The target was a tetratricopeptide repeat protein from the PVC group.

Target sequence: MAKIDWRAKLGWGEDQVDDIRMAGYAYIRQGKYDIALPLFEALVILEPDNPYNPQTLGAIYLQMGKAVEAIKALDTALKLEADHAPTLLNLTKALFMLGRREEGLKLANILKNERELQIANAAKALILAYQI

Starting minibinder: MDLFEEFLETAKNTDDEEEILSVLAKIRNRYKNISADELIKIFLKKLKEQYEKGKLDREEYPLFVAFFIVQIIKLVVE

This is the structural model for those sequences.
């Protein structure tokens, strides 16, 4: 139970959200995902309608090998932007990491026909790797 | 009570931004011989422990972390 409106206490406005966003991307560029991670967790709370935040959060979790957490963030992202092919590809990768092979193959078979060749080719590679 | 616990107690119990920033300055001064990134990692570990003990809720944890990171960066730049 949150008794403190510490958001209001800390004076969070657009300038503070911009500071968090800039710091988050700077740490991503440095490969410091353990520092970038909580910054994007905060952005998801502060900008709940912005699909880029959970898309990025899911990608960070995937880079860290945290497939369960990646799926949760990617699901949030897809609720905001349902047909975002890069997010669906990351979800596919996370499903394979967890051994949810049938679900991963189902998504990969949809993505292999994607107009964006990089995504379609990545999906085809995943099918070849996990099809037994 | 260590300085990170003092930060958390202060941030939860006061509306005075200068009081909160004073504790952050104590933390930066105590750890002045390490990089901001290393200090941030120490803080992340400490706050994660408090979150796992149930002393921070799911929304408080990332917001406190984001605030600390941004403020520590600003202190190093100055």
């Amino acid at each position: 139970m949150a008794k403190i409106d510490w958001r209001a206490k800390l004076g969070w406005g657009e300038d503070q959200v911009d500071d968090i966003r800039m710091a988050g991307y700077a740490y991503i560029r440095q490969g410091k995902y353990d520092i970038a991670l909580p910054l994007f967790e905060a952005l998801v709370i502060l900008e709940p309608d912005n699909p880029y935040n959970p898309q990025t959060l899911g990608a960070i979790y995937l880079q860290m090998g945290k497939a369960v957490e990646a799926i949760k963030a990617l699901d949030t992202a897809l609720k905001l932007e349902a047909d975002h092919a890069p997010t669906l590809l990351n979800l596919t990768k996370a499903l394979f990491m967890l051994g949810r092979r049938e679900e991963g193959l189902k998504l990969a078979n949809i993505l292999k026909n994607e107009r964006e060749l990089q995504i379609a080719n990545a999906a085809k590679a995943l099918i070849l790797a996990y099809q037994i | 009570m260590d300085l990170f616990e003092e930060f958390l107690e202060t941030a939860k119990n006061t509306d005075d931004e200068e009081e909160i920033l004073s504790v952050l300055a104590k933390i930066r001064n105590r750890y002045k011989n390490i990089s901001a990134d290393e200090l941030i990692k120490i803080f992340l570990k400490k706050l994660k422990e408090q979150y796992e003990k149930g002393k921070l809720d799911r929304e408080e944890y990332p917001l406190f972390v984001a605030f600390f990171i941004v403020q520590i960066i600003k202190l190093v730049v100055e």

All structures and binding effects here were computed, not measured.

The first mutant was Phe64Ala/Ile69Leu, in the binder's fourth helix, where Phe64 lay against target Trp6 and Ile69 against target Leu39. It was predicted to bind more weakly and was dropped. Both new residues kept those partners, but alanine probably covered less of the tryptophan, and binder Asp37 lost its packing against target Tyr27.

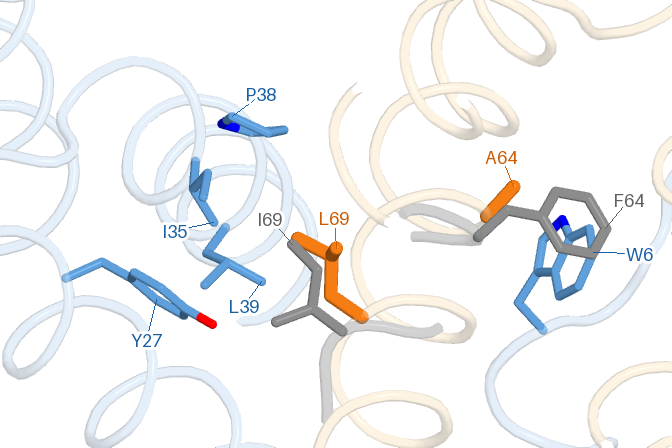
Ile69Leu and Phe64Ala near target Trp6 and Leu39, with old side chains gray, new ones orange and target residues blue. Here and below, any dashes link polar atoms that lie close in one sampled model; a bond that most other predictions lack is treated as absent in the text.

Next came Asn13Glu/Asp15Trp/Glu59Trp/Lys74Tyr. Asn13 and Asp15 had grazed target Lys9, Glu59 touched target Ile45, and Lys74 formed a salt bridge with target Asp19. Computed binding fell sharply. Trp15 reached the target's Trp6, Lys9 and Leu10, and Trp59 stayed on Ile45, but Tyr74 offered Asp19 only a hydrogen bond. Losing the charge pair may have contributed.

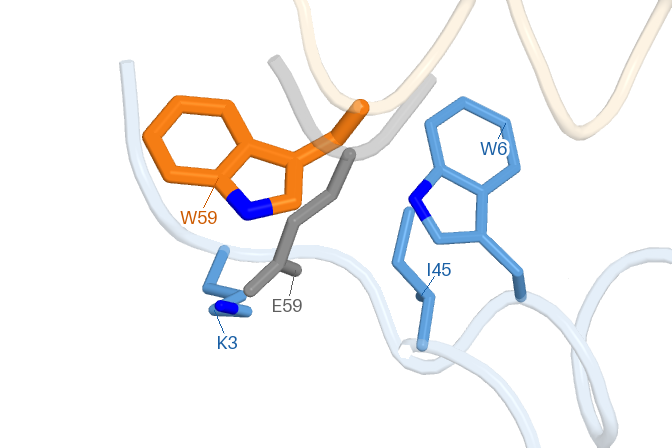
Glu59Trp with target Lys3, Trp6 and Ile45.

Leu44Ala/Ala66Gln changed a third-helix contact with target Ile35 and a fourth-helix contact with target Ile20. The modelled interface deteriorated badly, and the binder could not be placed reliably. One possibility is that a long polar glutamine did not fit where a methyl group had met a hydrophobic surface.

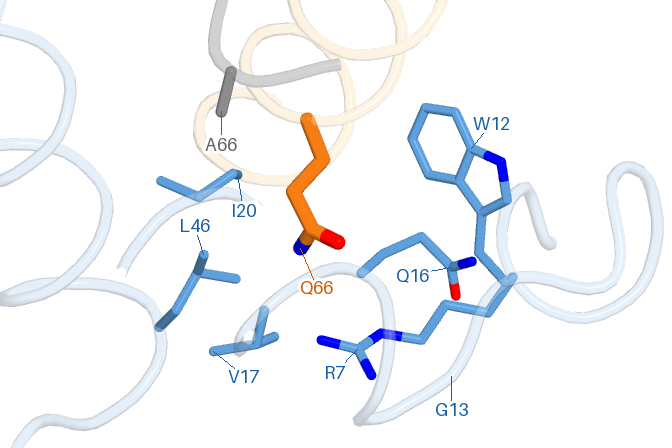
Ala66Gln among target residues including Trp12, Gln16 and Ile20.

Ser35Thr/Lys41Arg paired a loop residue that had no lasting target contact with a third-helix lysine resting on target Ile35. Predicted binding was stronger, and this became the working design. Thr35 stayed off the target, while Arg41 kept Ile35 and added a salt bridge to target Asp34. Arginine's reach and broad charged tip likely helped, even as two backbone hydrogen bonds to target Lys9 disappeared.

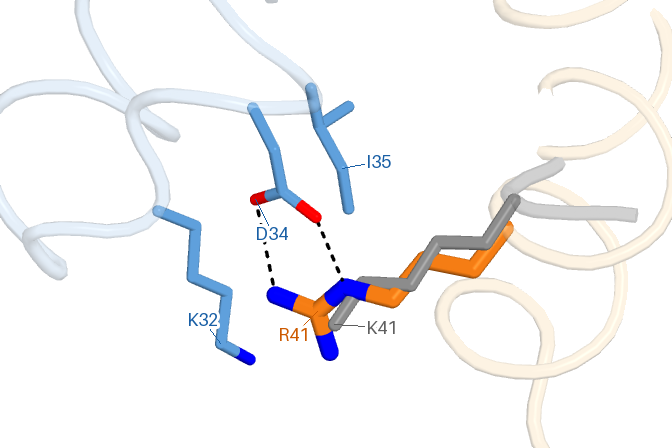
Lys41Arg with target Lys32, Asp34 and Ile35.

Leu44Tyr/Glu59Tyr/Leu63Phe/Ala66Tyr introduced four aromatics. Leu44 and Glu59 now only skimmed the target, Ala66 met its Ile20, and Leu63 sat among its Trp6, Trp12, Ala42, Ile45 and Leu46. Computed binding went down. The tyrosines all found partners, but Phe63 reached target Leu10 while losing Ala42, Ile45 and Leu46, suggesting that the added bulk disturbed a close fit.

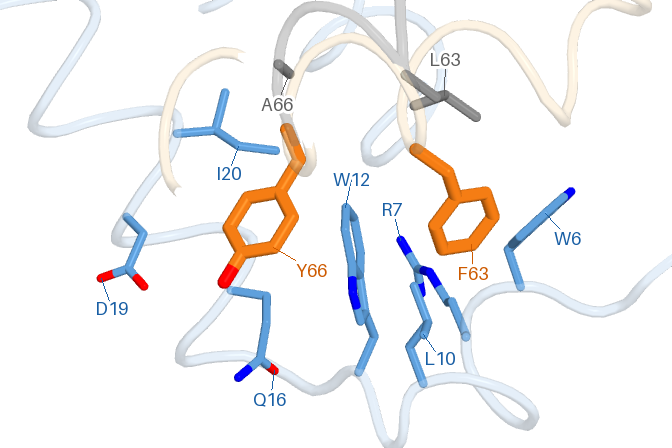
Leu63Phe and Ala66Tyr near target Trp6, Leu10, Trp12 and Ile20.

Asp15Asn/Glu60Gln neutralized two acids, one brushing target Lys9 and the other lying against target Trp6. The pair was predicted to be harmless but brought no gain, so the working design stood. Both amides kept the same contacts, which apparently did not need a negative charge.

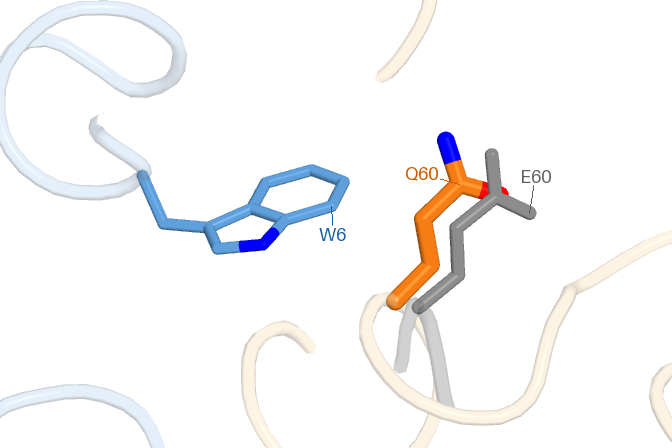
Glu60Gln beside target Trp6.

In Ile40Val/Glu60Asp/Leu63Trp/Ala66Thr, the old residues had touched the target's Ile35, Trp6, the hydrophobic pocket around Leu46, and Ile20, respectively. This mutant was predicted to bind far more weakly. Val40 kept Ile35 and Asp60 gained a hydrogen bond to Trp6, but Trp63 lost target Ala42 and Ile45. Crowding from Trp63 and the branched Thr66 was a plausible cause.

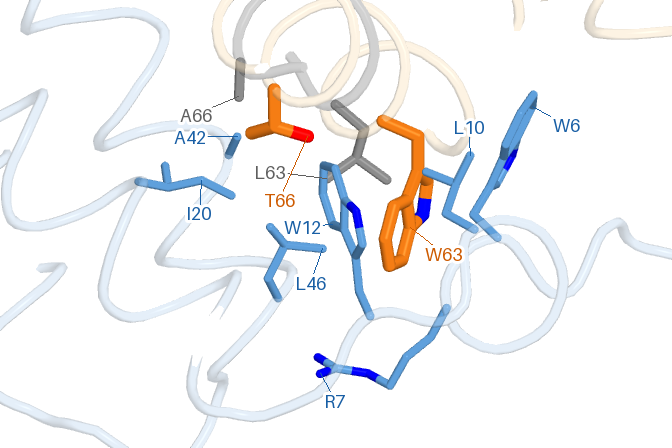
Leu63Trp and Ala66Thr with target residues including Trp6, Trp12, Ile20 and Leu46.

Pro62Ser/Val70Ile altered two fourth-helix residues, the proline touching target Glu41, Ala42 and Ile45, and the valine target Asp19 and Ile20. Predicted binding hardly moved. Ser62 retained only Glu41 and Ile70 kept both partners, so the proline's extra contacts seemed dispensable.

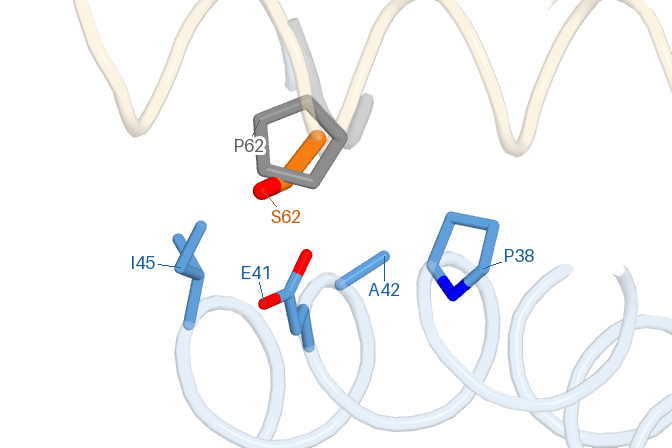
Pro62Ser with target Pro38, Glu41, Ala42 and Ile45.

Leu63Met/Ile69Val changed the pocket leucine and the isoleucine lying against target Ile35 and Leu39. The modelled interface was about as good as before. Met63 kept all of leucine's partners except Trp12, and Val69 held on to Leu39. A flexible, nonpolar chain of similar size could presumably adapt to the pocket.

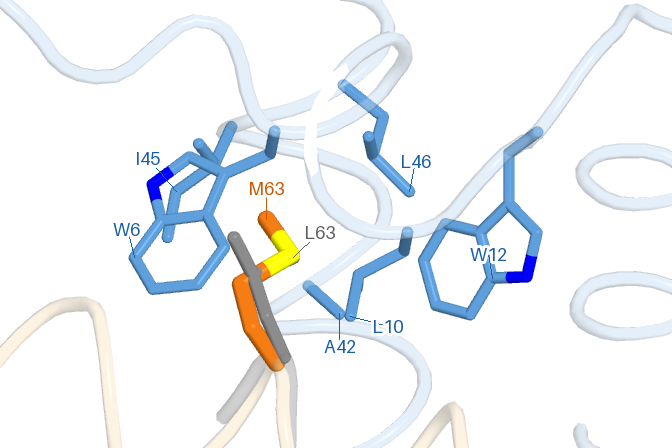
Leu63Met among target Trp6, Trp12, Ala42, Ile45 and Leu46.

Leu44Phe/Leu63Asn replaced the same pocket leucine and the one lightly touching target Asp34 and Pro38. The swaps were predicted to be very harmful. The binder shifted, with Phe44 meeting target Pro38 and Leu39 and Asn63 retaining only Trp6. An amide is costly to bury among nonpolar groups, which probably contributed.

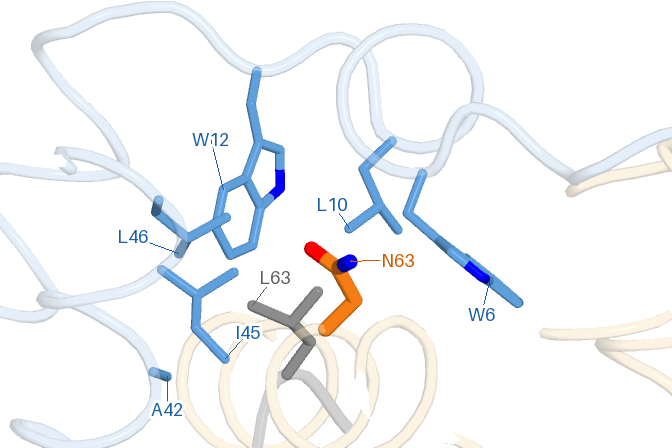
Leu63Asn among target Trp6, Trp12, Ala42, Ile45 and Leu46.

Glu59Asp/Pro62Ala shortened a glutamate that skimmed target Trp6 and Ile45, and removed the proline from target Glu41, Ala42 and Ile45. Computed binding stayed level, and neither swap was kept. Asp59 settled against Ile45 and Ala62 touched only Glu41, again suggesting that a small residue sufficed at 62.

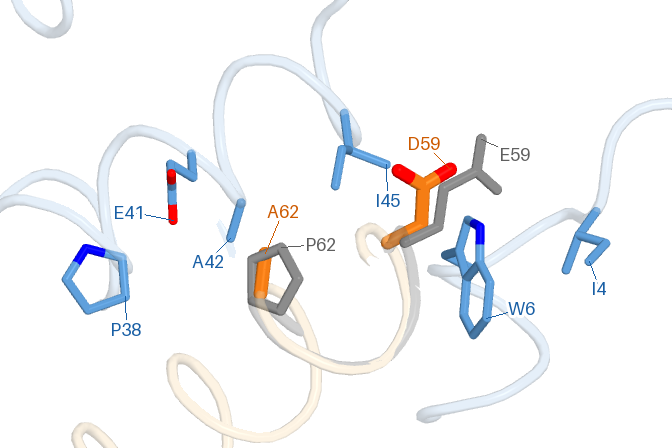
Pro62Ala and Glu59Asp near target Trp6, Glu41, Ala42 and Ile45.

Glu59Asp was then combined with Ile73Met, whose isoleucine rested on target Tyr27. There was little change in predicted binding. Asp59 only grazed Ile45, while Met73 kept Tyr27 and also reached target Ala23, an extra contact that seemed to be worth little.

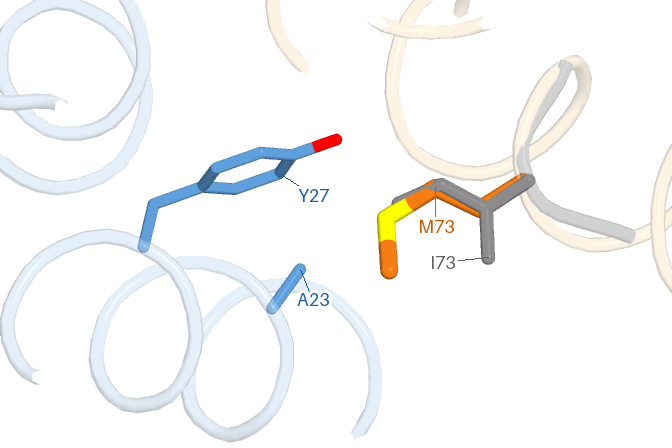
Ile73Met with target Ala23 and Tyr27.

Arg41Thr/Leu63Phe changed the arginine paired with target Asp34 and the leucine in the pocket. Predicted binding was much weaker. Thr41 lost the salt bridge and nearly let go of target Ile35, while Phe63 kept most of the pocket but not Ala42. Either the missing charge or the rigid ring could have been responsible.

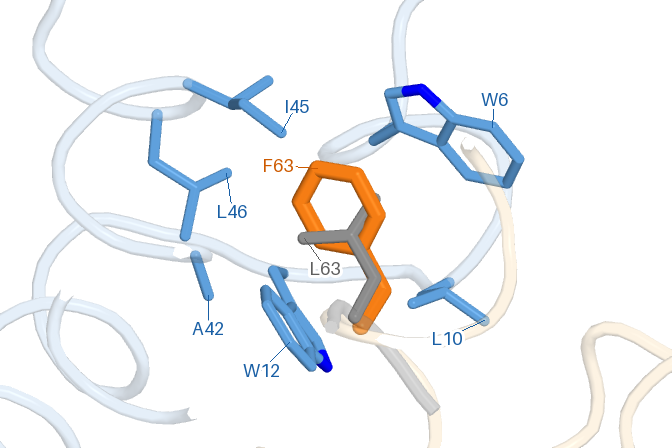
Leu63Phe among target Trp6, Trp12, Ala42, Ile45 and Leu46.

Arg41Tyr/Glu59Leu/Pro62Met/Phe67Ile replaced that arginine, the two residues near target Ile45, and the phenylalanine against target Trp12. Computed binding dropped steeply, and no trustworthy arrangement of the complex emerged. Tyrosine could not supply the salt bridge and isoleucine lacked the aromatic face, but the blame could not be assigned.

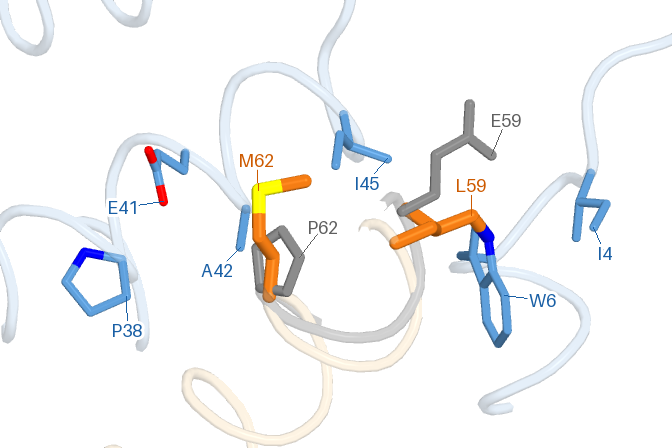
Pro62Met and Glu59Leu near target Trp6, Glu41, Ala42 and Ile45.

Leu8Ile/Ala25Arg involved residues in the binder's first and second helices, neither in steady contact with the target. The modelled interface was essentially unchanged. The new side chains also stayed clear, which probably explained the lack of effect.

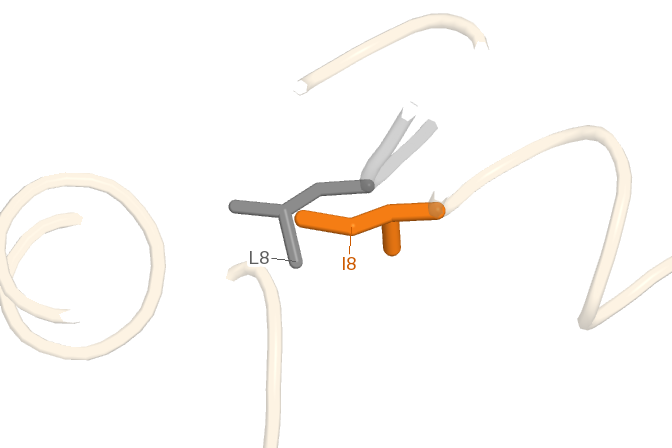
Leu8Ile, with no target residue near enough to draw.

Leu47Ala/Pro62Ala combined a third-helix leucine off the interface with the proline on target Glu41, Ala42 and Ile45. This mutant was predicted to bind more tightly and became the working design. Ala47 made no target contact, Ala62 kept Glu41, and binder Leu44 regained target Ile35. Since Pro62Ala had been neutral alongside Glu59Asp, trimming Leu47 may have let the binder's helices settle differently, though the contacts left this open.

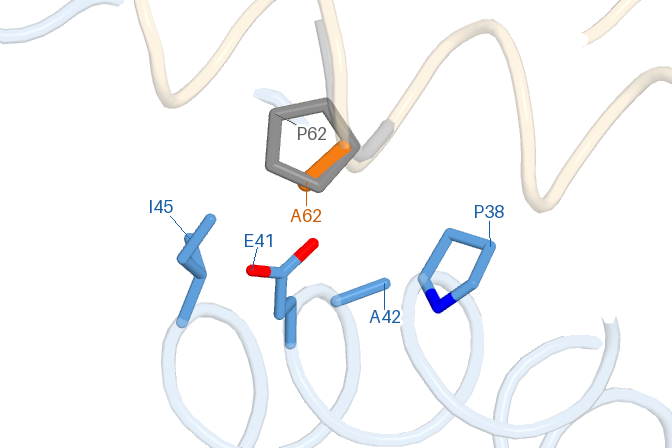
Pro62Ala with target Pro38, Glu41, Ala42 and Ile45.

Asp15Asn/Glu59Asp/Val65Ser/Val77Asn followed. Asp15 brushed target Lys9, Glu59 now touched target Ile45 and paired with target Lys3, Val65 lay on target Pro38, and Val77 had no regular partner. The modelled interface improved, and all four swaps entered the working design. Asp59 kept only Ile45 and Ser65 stayed on Pro38, while binder Leu44 gained Pro38 and Ala66 gained target Leu39. The first two swaps had appeared in neutral mutants, so perhaps the smaller Ser65 allowed a closer approach, but it was never tested alone.

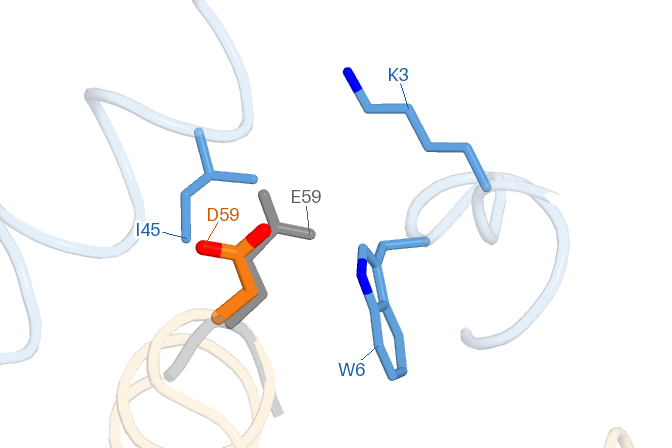
Glu59Asp with target Lys3, Trp6 and Ile45.

Asp37Ser/Ile73Ala shortened two neighbors of target Tyr27. Asp37 hydrogen-bonded to it, touched target Ile35 and formed a salt bridge with target Lys32, while Ile73 leaned on the ring. Computed binding held steady. Ser37 hydrogen-bonded to Lys32 and Ala73 lost contact. New interactions of binder Ile69 with Tyr27 and binder Arg58 with target Glu41 may have compensated.

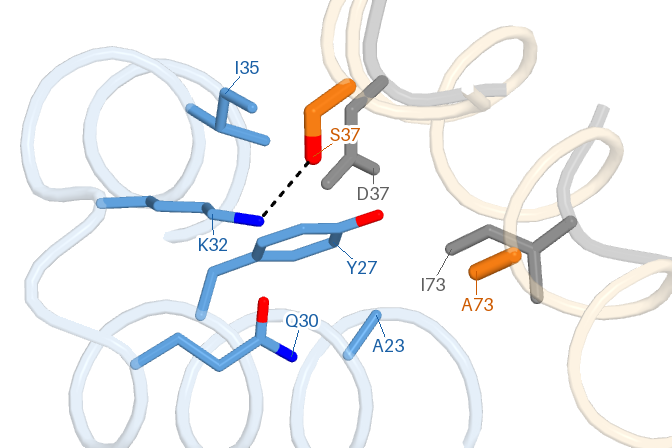
Asp37Ser and Ile73Ala near target Tyr27, Lys32 and Ile35.

Lys32Ser/Glu60Gln changed a binder loop lysine away from the target and the glutamate against target Trp6. Predicted binding was much the same, and the working design stayed. Ser32 made no contact and Gln60 kept Trp6, again suggesting that charge mattered little there.

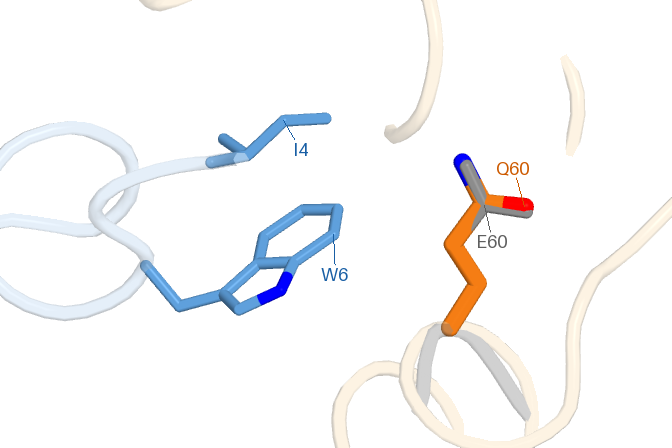
Glu60Gln with target Ile4 and Trp6.

The best design overall carried Asp15Asn/Ser35Thr/Lys41Arg/Leu47Ala/Glu59Asp/Pro62Ala/Val65Ser/Val77Asn. It had a confidently modelled interface and was predicted to bind far more tightly than the start.

Final sequence: MDLFEEFLETAKNTNDEEEILSVLAKIRNRYKNITADELIRIFLKKAKEQYEKGKLDRDEYALFSAFFIVQIIKLVNE

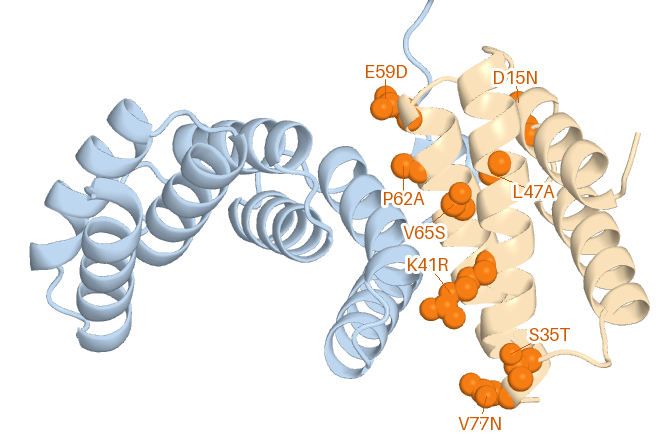
The final complex, with the target pale blue, the binder pale orange and the changed side chains as orange spheres.

For this target, the predictions favored a largely hydrophobic fourth helix supported by the third. Binder position 63 suited leucine, or methionine, in the pocket formed by target Trp6, Trp12, Ala42, Ile45 and Leu46. Phe64 and Phe67 covered the two tryptophans, while aliphatic residues at 40, 69 and 70 met target Ile35, Leu39 and Ile20. Small residues were favored at 62, 65 and 66, along with positive charges at 41 and 74 facing target Asp34 and Asp19. Positions 37, 60 and 73 were more forgiving.

The predictions argued against aromatics or asparagine at 63, anything larger than alanine at 66, and giving up either positive charge. Those warnings all came from mutants with several swaps, so they were inferences about individual positions. Adding bulky residues to collect more contacts never improved computed binding.